The target is the ancillary SecYEG translocon subunit.

Target sequence: MAVLDLQEQEQVDAFKAWWKNNGKWLLIALVLAVGGFAAMQGWQFYKEKKMADASTLYAELEKQLASNDPKRINDAGQAVIDQYGSTAYAPRAALLAAQVNLQNKDVARAKSQLEWVIKHADETGLQNVARLKLASVLLDEKNYADALKLLDVKHAESFMGLYADLKGDVLHSQGKADEARAAYQLAFNKTDAQSKYRNLIQMKLDALGGAK

Starting nanobody and first reference, numbered sequentially along the chain: QVQLQESGGGLVQPGGSLRLSCAASAFALSYSLLSWVRQAPGEGREWVSYIYYSRSSTYYADSVKGRFTIARDNVKNTLYLLMDSLKSDDTAVYYCARLSDLLHDGPLHYEFDVWGQGTQVTVSS

All structures and effects described here come from computation, not experiment.

Following Y110→D, how does the binder compare with the reference? It is predicted to bind worse. In CDR3, Y110 rests against target Y197, and the mutant cannot be placed reliably. A short, charged aspartate is probably a poor replacement for an aromatic partner.

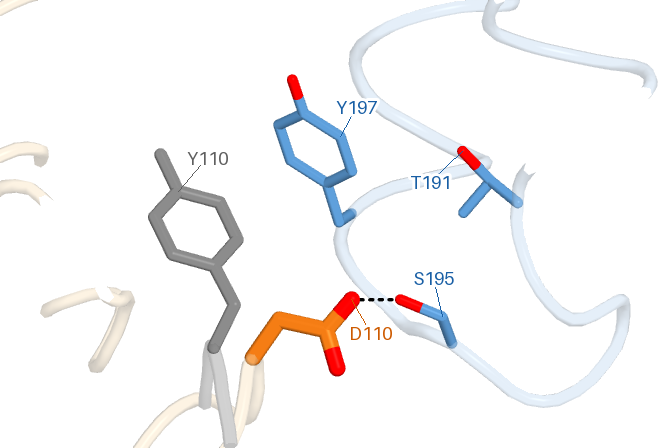
Y110→D near target T191, S195 and Y197, with the old side chain gray, the new one orange and target residues blue. Only one of the repeated predictions is pictured each time, with dashes for its possible hydrogen bonds; only those that persist from model to model count as bonds in the text.

Is Y59→N favourable or unfavourable for binding? Strongly unfavourable, by prediction. Y59, in CDR2, lies against the helical target residues L200, M203 and K204. Asparagine yields no dependable pose, and seems too small and polar to cover this largely greasy surface.

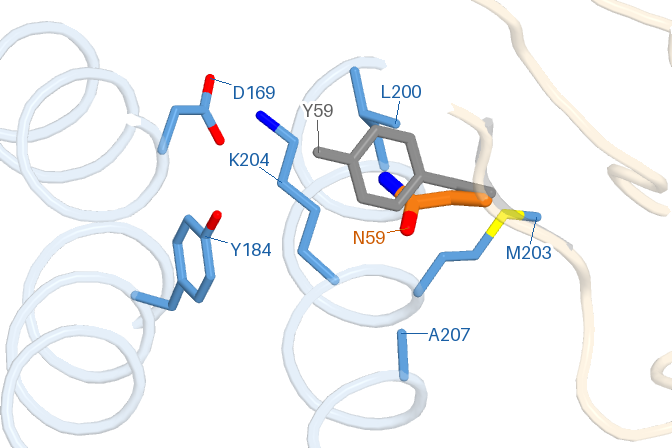
Y59→N laid onto the reference pose, near target L200, M203 and K204.

Could you check whether Y52→P gives the target a stronger partner? No, a weaker one is expected. Y52 in CDR2 contacts target L200 and K204, hydrogen-bonding to the latter. Proline leaves the binding mode uncertain; it lacks both aromatic ring and hydroxyl, and may also strain the backbone.

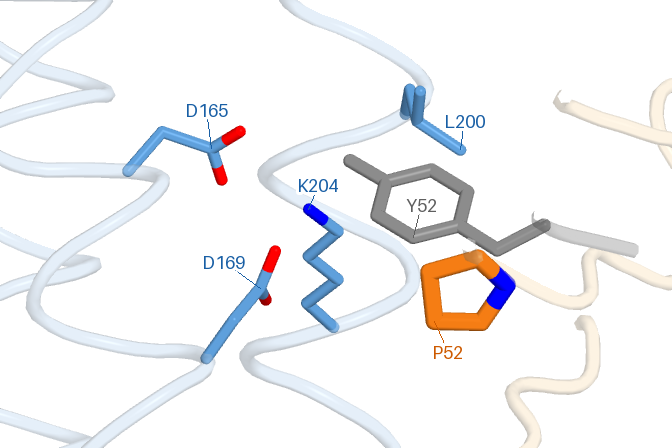
Y52→P beside target D165, D169, L200 and K204.

Does Y59→L favour or disfavour binding? It disfavours predicted binding. Where tyrosine covers target L200, M203 and K204, leucine gives no trustworthy placement. The penalty is milder than with asparagine, suggesting that hydrophobicity supplies only part of what tyrosine offers.

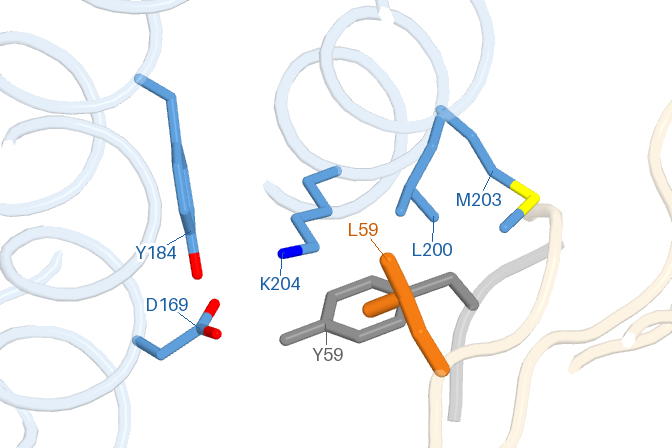
Y59→L near target L200, M203 and K204.

Does Y59→D damage binding? It does; modelled binding suffers greatly, and no clear pose emerges. Aspartate could in principle pair with target K204, but losing the ring and putting a charge beside target L200 and M203 probably costs much more.

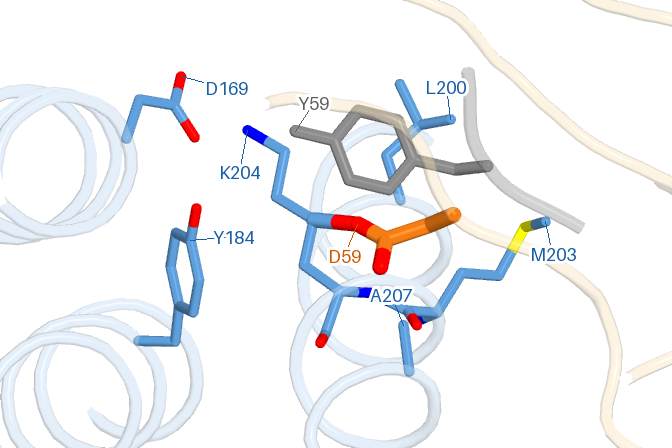
Y59→D overlaid on the reference pose, with target D169, L200, M203 and K204.

Following R55→K, how does the binder compare with the reference? Its computed binding is worse. R55 in CDR2 has no consistent target contact in the reference, and the mutant's position is unresolved. The contacts do not explain this result.

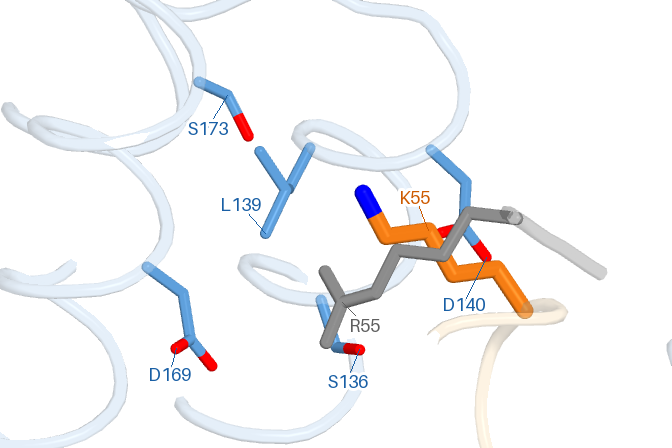
R55→K near target S136, L139, D140 and D169.

Is A28→T favourable or unfavourable for binding? Favourable in the prediction, so this mutant becomes the reference. A28 in CDR1 only grazes target Q103, whereas threonine settles against it. The larger, polar side chain plausibly fits the glutamine better, although binder L103 loses its contact with target V129.

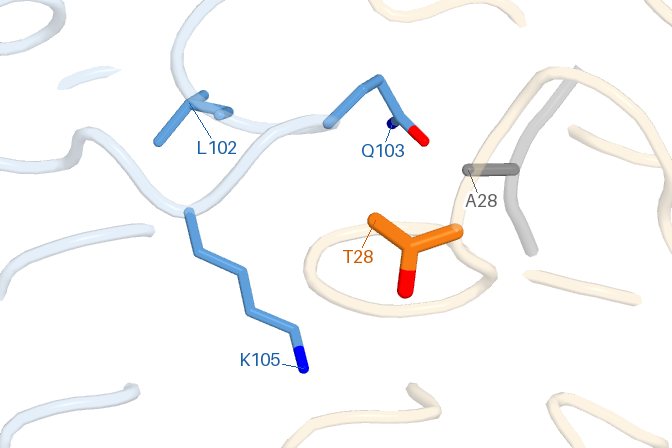
A28→T beside target L102, Q103 and K105.

Could you check whether A26→G gives the target a stronger partner? No, a weaker one is predicted. A26 in CDR1 brushes N68 in a target loop, while glycine keeps no lasting contact. Losing that touch may matter, as may the extra backbone flexibility of glycine.

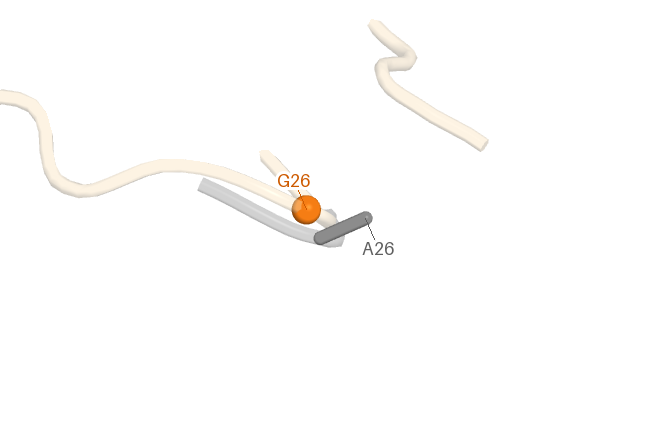
A26→G, with the reference laid onto the mutant's pose and no target residue close enough to draw.

Does S30→E favour or disfavour binding? It strongly disfavours modelled binding. S30 in CDR1 just reaches target Q103, and the mutant has no reliable pose. A longer, charged side chain may be hard to accommodate, but so light a contact hardly explains the size of the loss.

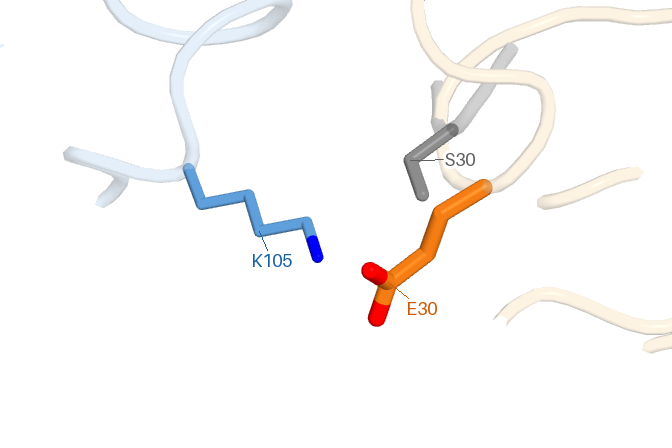
S30→E near target K105.

Does R98→N damage binding? It does; predicted binding falls sharply. R98, at the base of CDR3, makes only glancing contact with target Q103, and asparagine leaves the placement in doubt. The arginine might support the loop's shape, though the contacts do not establish this.

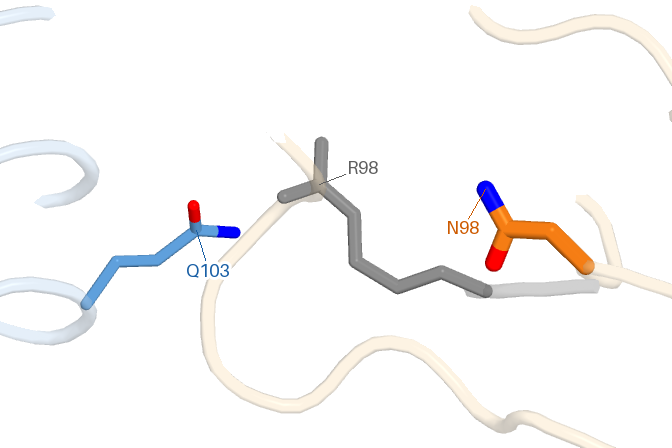
R98→N near target Q103.

Following S100→D, how does the binder compare with the reference? It is predicted to bind better, and D100 joins T28 in the new reference. Serine at this CDR3 position has no regular target partner, while aspartate lightly touches target Q99. A polar attraction is possible, but this faint contact is an incomplete explanation.

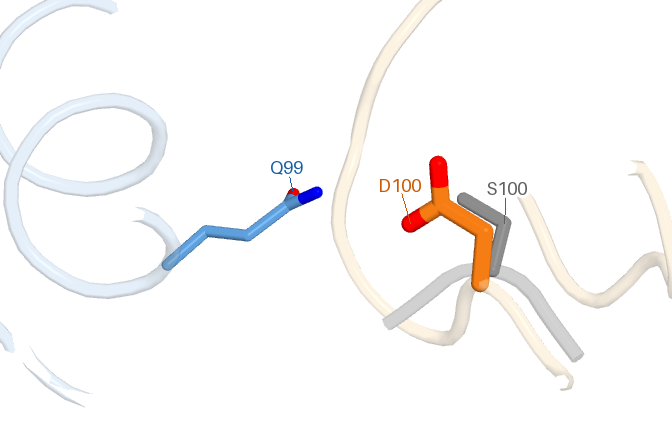
S100→D near target Q99.

Is Y31→E + Y50→Q + Y59→Q favourable or unfavourable for binding? Very unfavourable, as computed. In the reference, Y31 of CDR1 nestles against target L102, V107, V137 and D140, and its backbone hydrogen-bonds to target K133. In CDR2, Y50 and Y59 cover target L200 and M203, with Y59 also reaching target K204 and A207. The mutant finds no convincing pose. Stripping aromatic rings from both hydrophobic patches is the likely cause, though the individual costs cannot be separated.

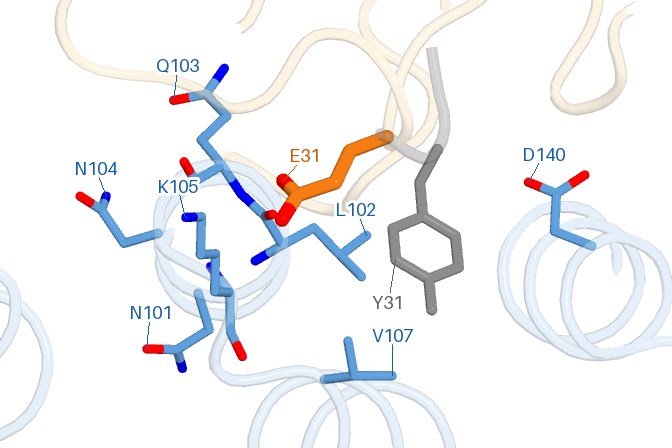
Y31→E laid onto the reference pose, near target L102, Q103, V107 and D140.

Could you check whether D101→W + L102→M + E111→D gives the target a stronger partner? Yes, a stronger one is predicted, and all three CDR3 substitutions enter the reference. Binder D101 forms a salt bridge with target K133, whereas W101 lies against target V129, F159 and L162. Binder L102 contacts target Q99 and K133, but M102 has no persistent partner. Binder E111 only skims target K196, while D111 makes a salt bridge with it.

Elsewhere, binder D100 takes over the bridge to target K133, binder S54 gains a hydrogen bond to target D140, and binder L108 meets target G125. The set appears to add hydrophobic burial while preserving charge pairing, but no single substitution can take the credit.

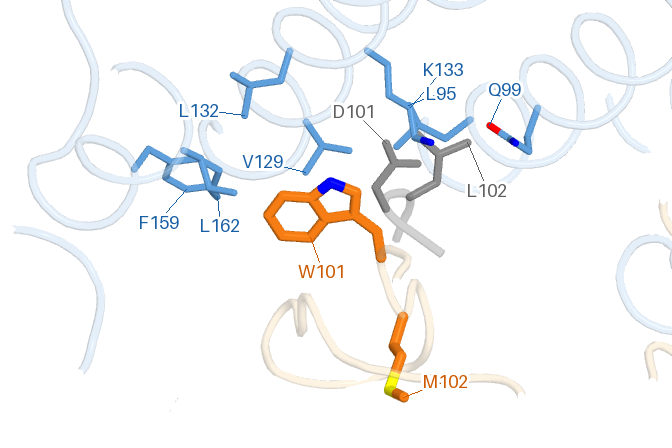
D101→W + L102→M among target Q99, V129, K133, F159 and L162.

Does A26→L + Y50→W + S54→W favour or disfavour binding? It heavily disfavours predicted binding. In CDR1, L26 loses alanine's light contacts with target L65, A66 and N68. In CDR2, Y50 hydrogen-bonds to the backbone of target K196 and rests on target N199, L200 and M203; W50 lacks that bond and sits on target L200, M203 and K204. Binder W54 trades serine's hydrogen bond to target D140 for contact with target K133 and S136, including a hydrogen bond to the latter.

The whole binder shifts. Its F27, L29 and S30 pick up target Q99, R92 and K133, respectively, but its Y31 leaves target L102, its Y59 leaves target M203, and its R55 loses a salt bridge to target D140. Together, the bulkier side chains may push the binder out of a better fit.

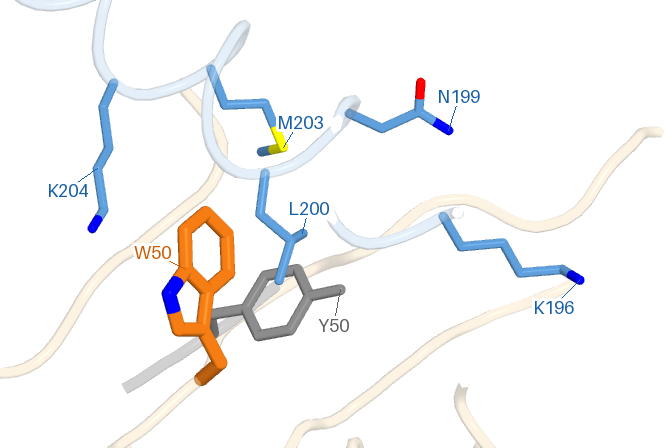
Y50→W beside target K196, N199, L200, M203 and K204.

Does T28→V + L33→I + D111→S damage binding? It does; computed binding suffers badly. Binder T28 hydrogen-bonds with target Q103, whereas V28, similar in shape but without a hydroxyl, rests against target Q99. Binder position 33 contacts target L200 with either side chain. Binder S111 loses aspartate's salt bridge to target K196.

The binder gains contacts from Y31 to target K133, N77 to target Q103 and W101 to target L132. However, its D100 no longer pairs with target K133, its W101 leaves target F159, and its L103 leaves target L95. The lost polar pairings probably contribute, but the blame cannot be divided among the substitutions.

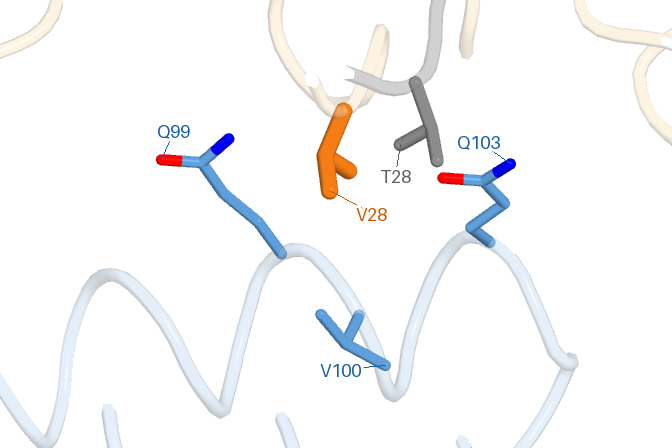
T28→V, with the reference laid onto the mutant's pose, near target Q99, V100 and Q103.

Following S56→D, how does the binder compare with the reference? It binds better in the model and becomes the reference. Neither side chain at this CDR2 position holds a steady target contact. Binder S54 loses its hydrogen bond to target D140, and binder R55 its packing against that residue, so the contacts leave the gain unexplained.

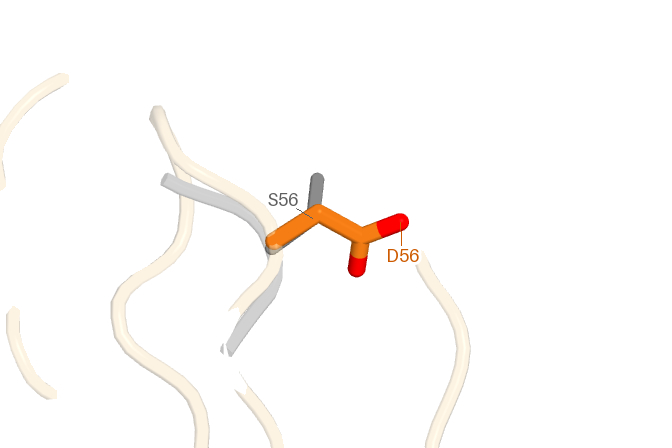
S56→D, with no target residue near enough to draw.

The best design overall carries A28→T + S56→D + S100→D + D101→W + L102→M + E111→D. It is predicted to bind far better than the start, and its interface is modelled with confidence.

Final sequence: QVQLQESGGGLVQPGGSLRLSCAASAFTLSYSLLSWVRQAPGEGREWVSYIYYSRDSTYYADSVKGRFTIARDNVKNTLYLLMDSLKSDDTAVYYCARLDWMLHDGPLHYDFDVWGQGTQVTVSS

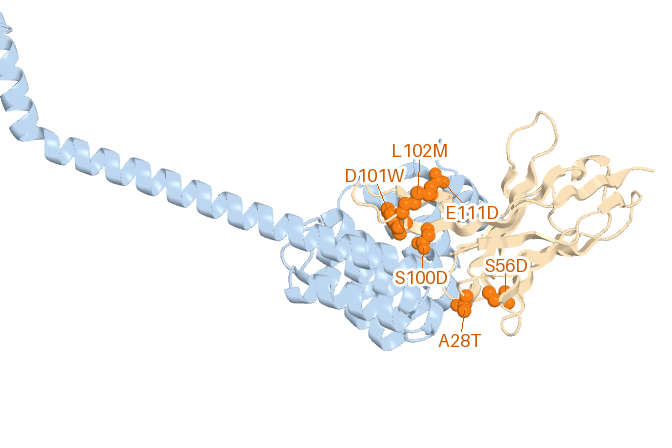
The final complex, with the target pale blue, the binder pale orange and side chains that differ from the start as orange spheres.

The predictions favour aromatic cover for the target's helical surface around L200, M203 and K204. Binder Y59 and Y52 each outperform the replacements tried, and binder Y50 adds packing and hydrogen bonds. Binder Y110 suits target Y197. On the less direct evidence of combined substitutions, binder Y31 suits target L102 and V107, and binder W101 suits target V129, F159 and L162.

Around these rings, the models favour matched polar groups on the binder: threonine at 28 beside target Q103, aspartate at 100 facing target K133, and arginine at 55, which forms salt bridges with target D140 and D169 in the final complex. Aspartate at binder position 56 is also preferred, for no evident reason.

The predictions argue against replacing the interface tyrosines with smaller or more polar residues, and against enlarging binder positions 26, 50 and 54 together. They also favour keeping binder A26, S30 and R98, where even lightly contacting residues prove costly to change.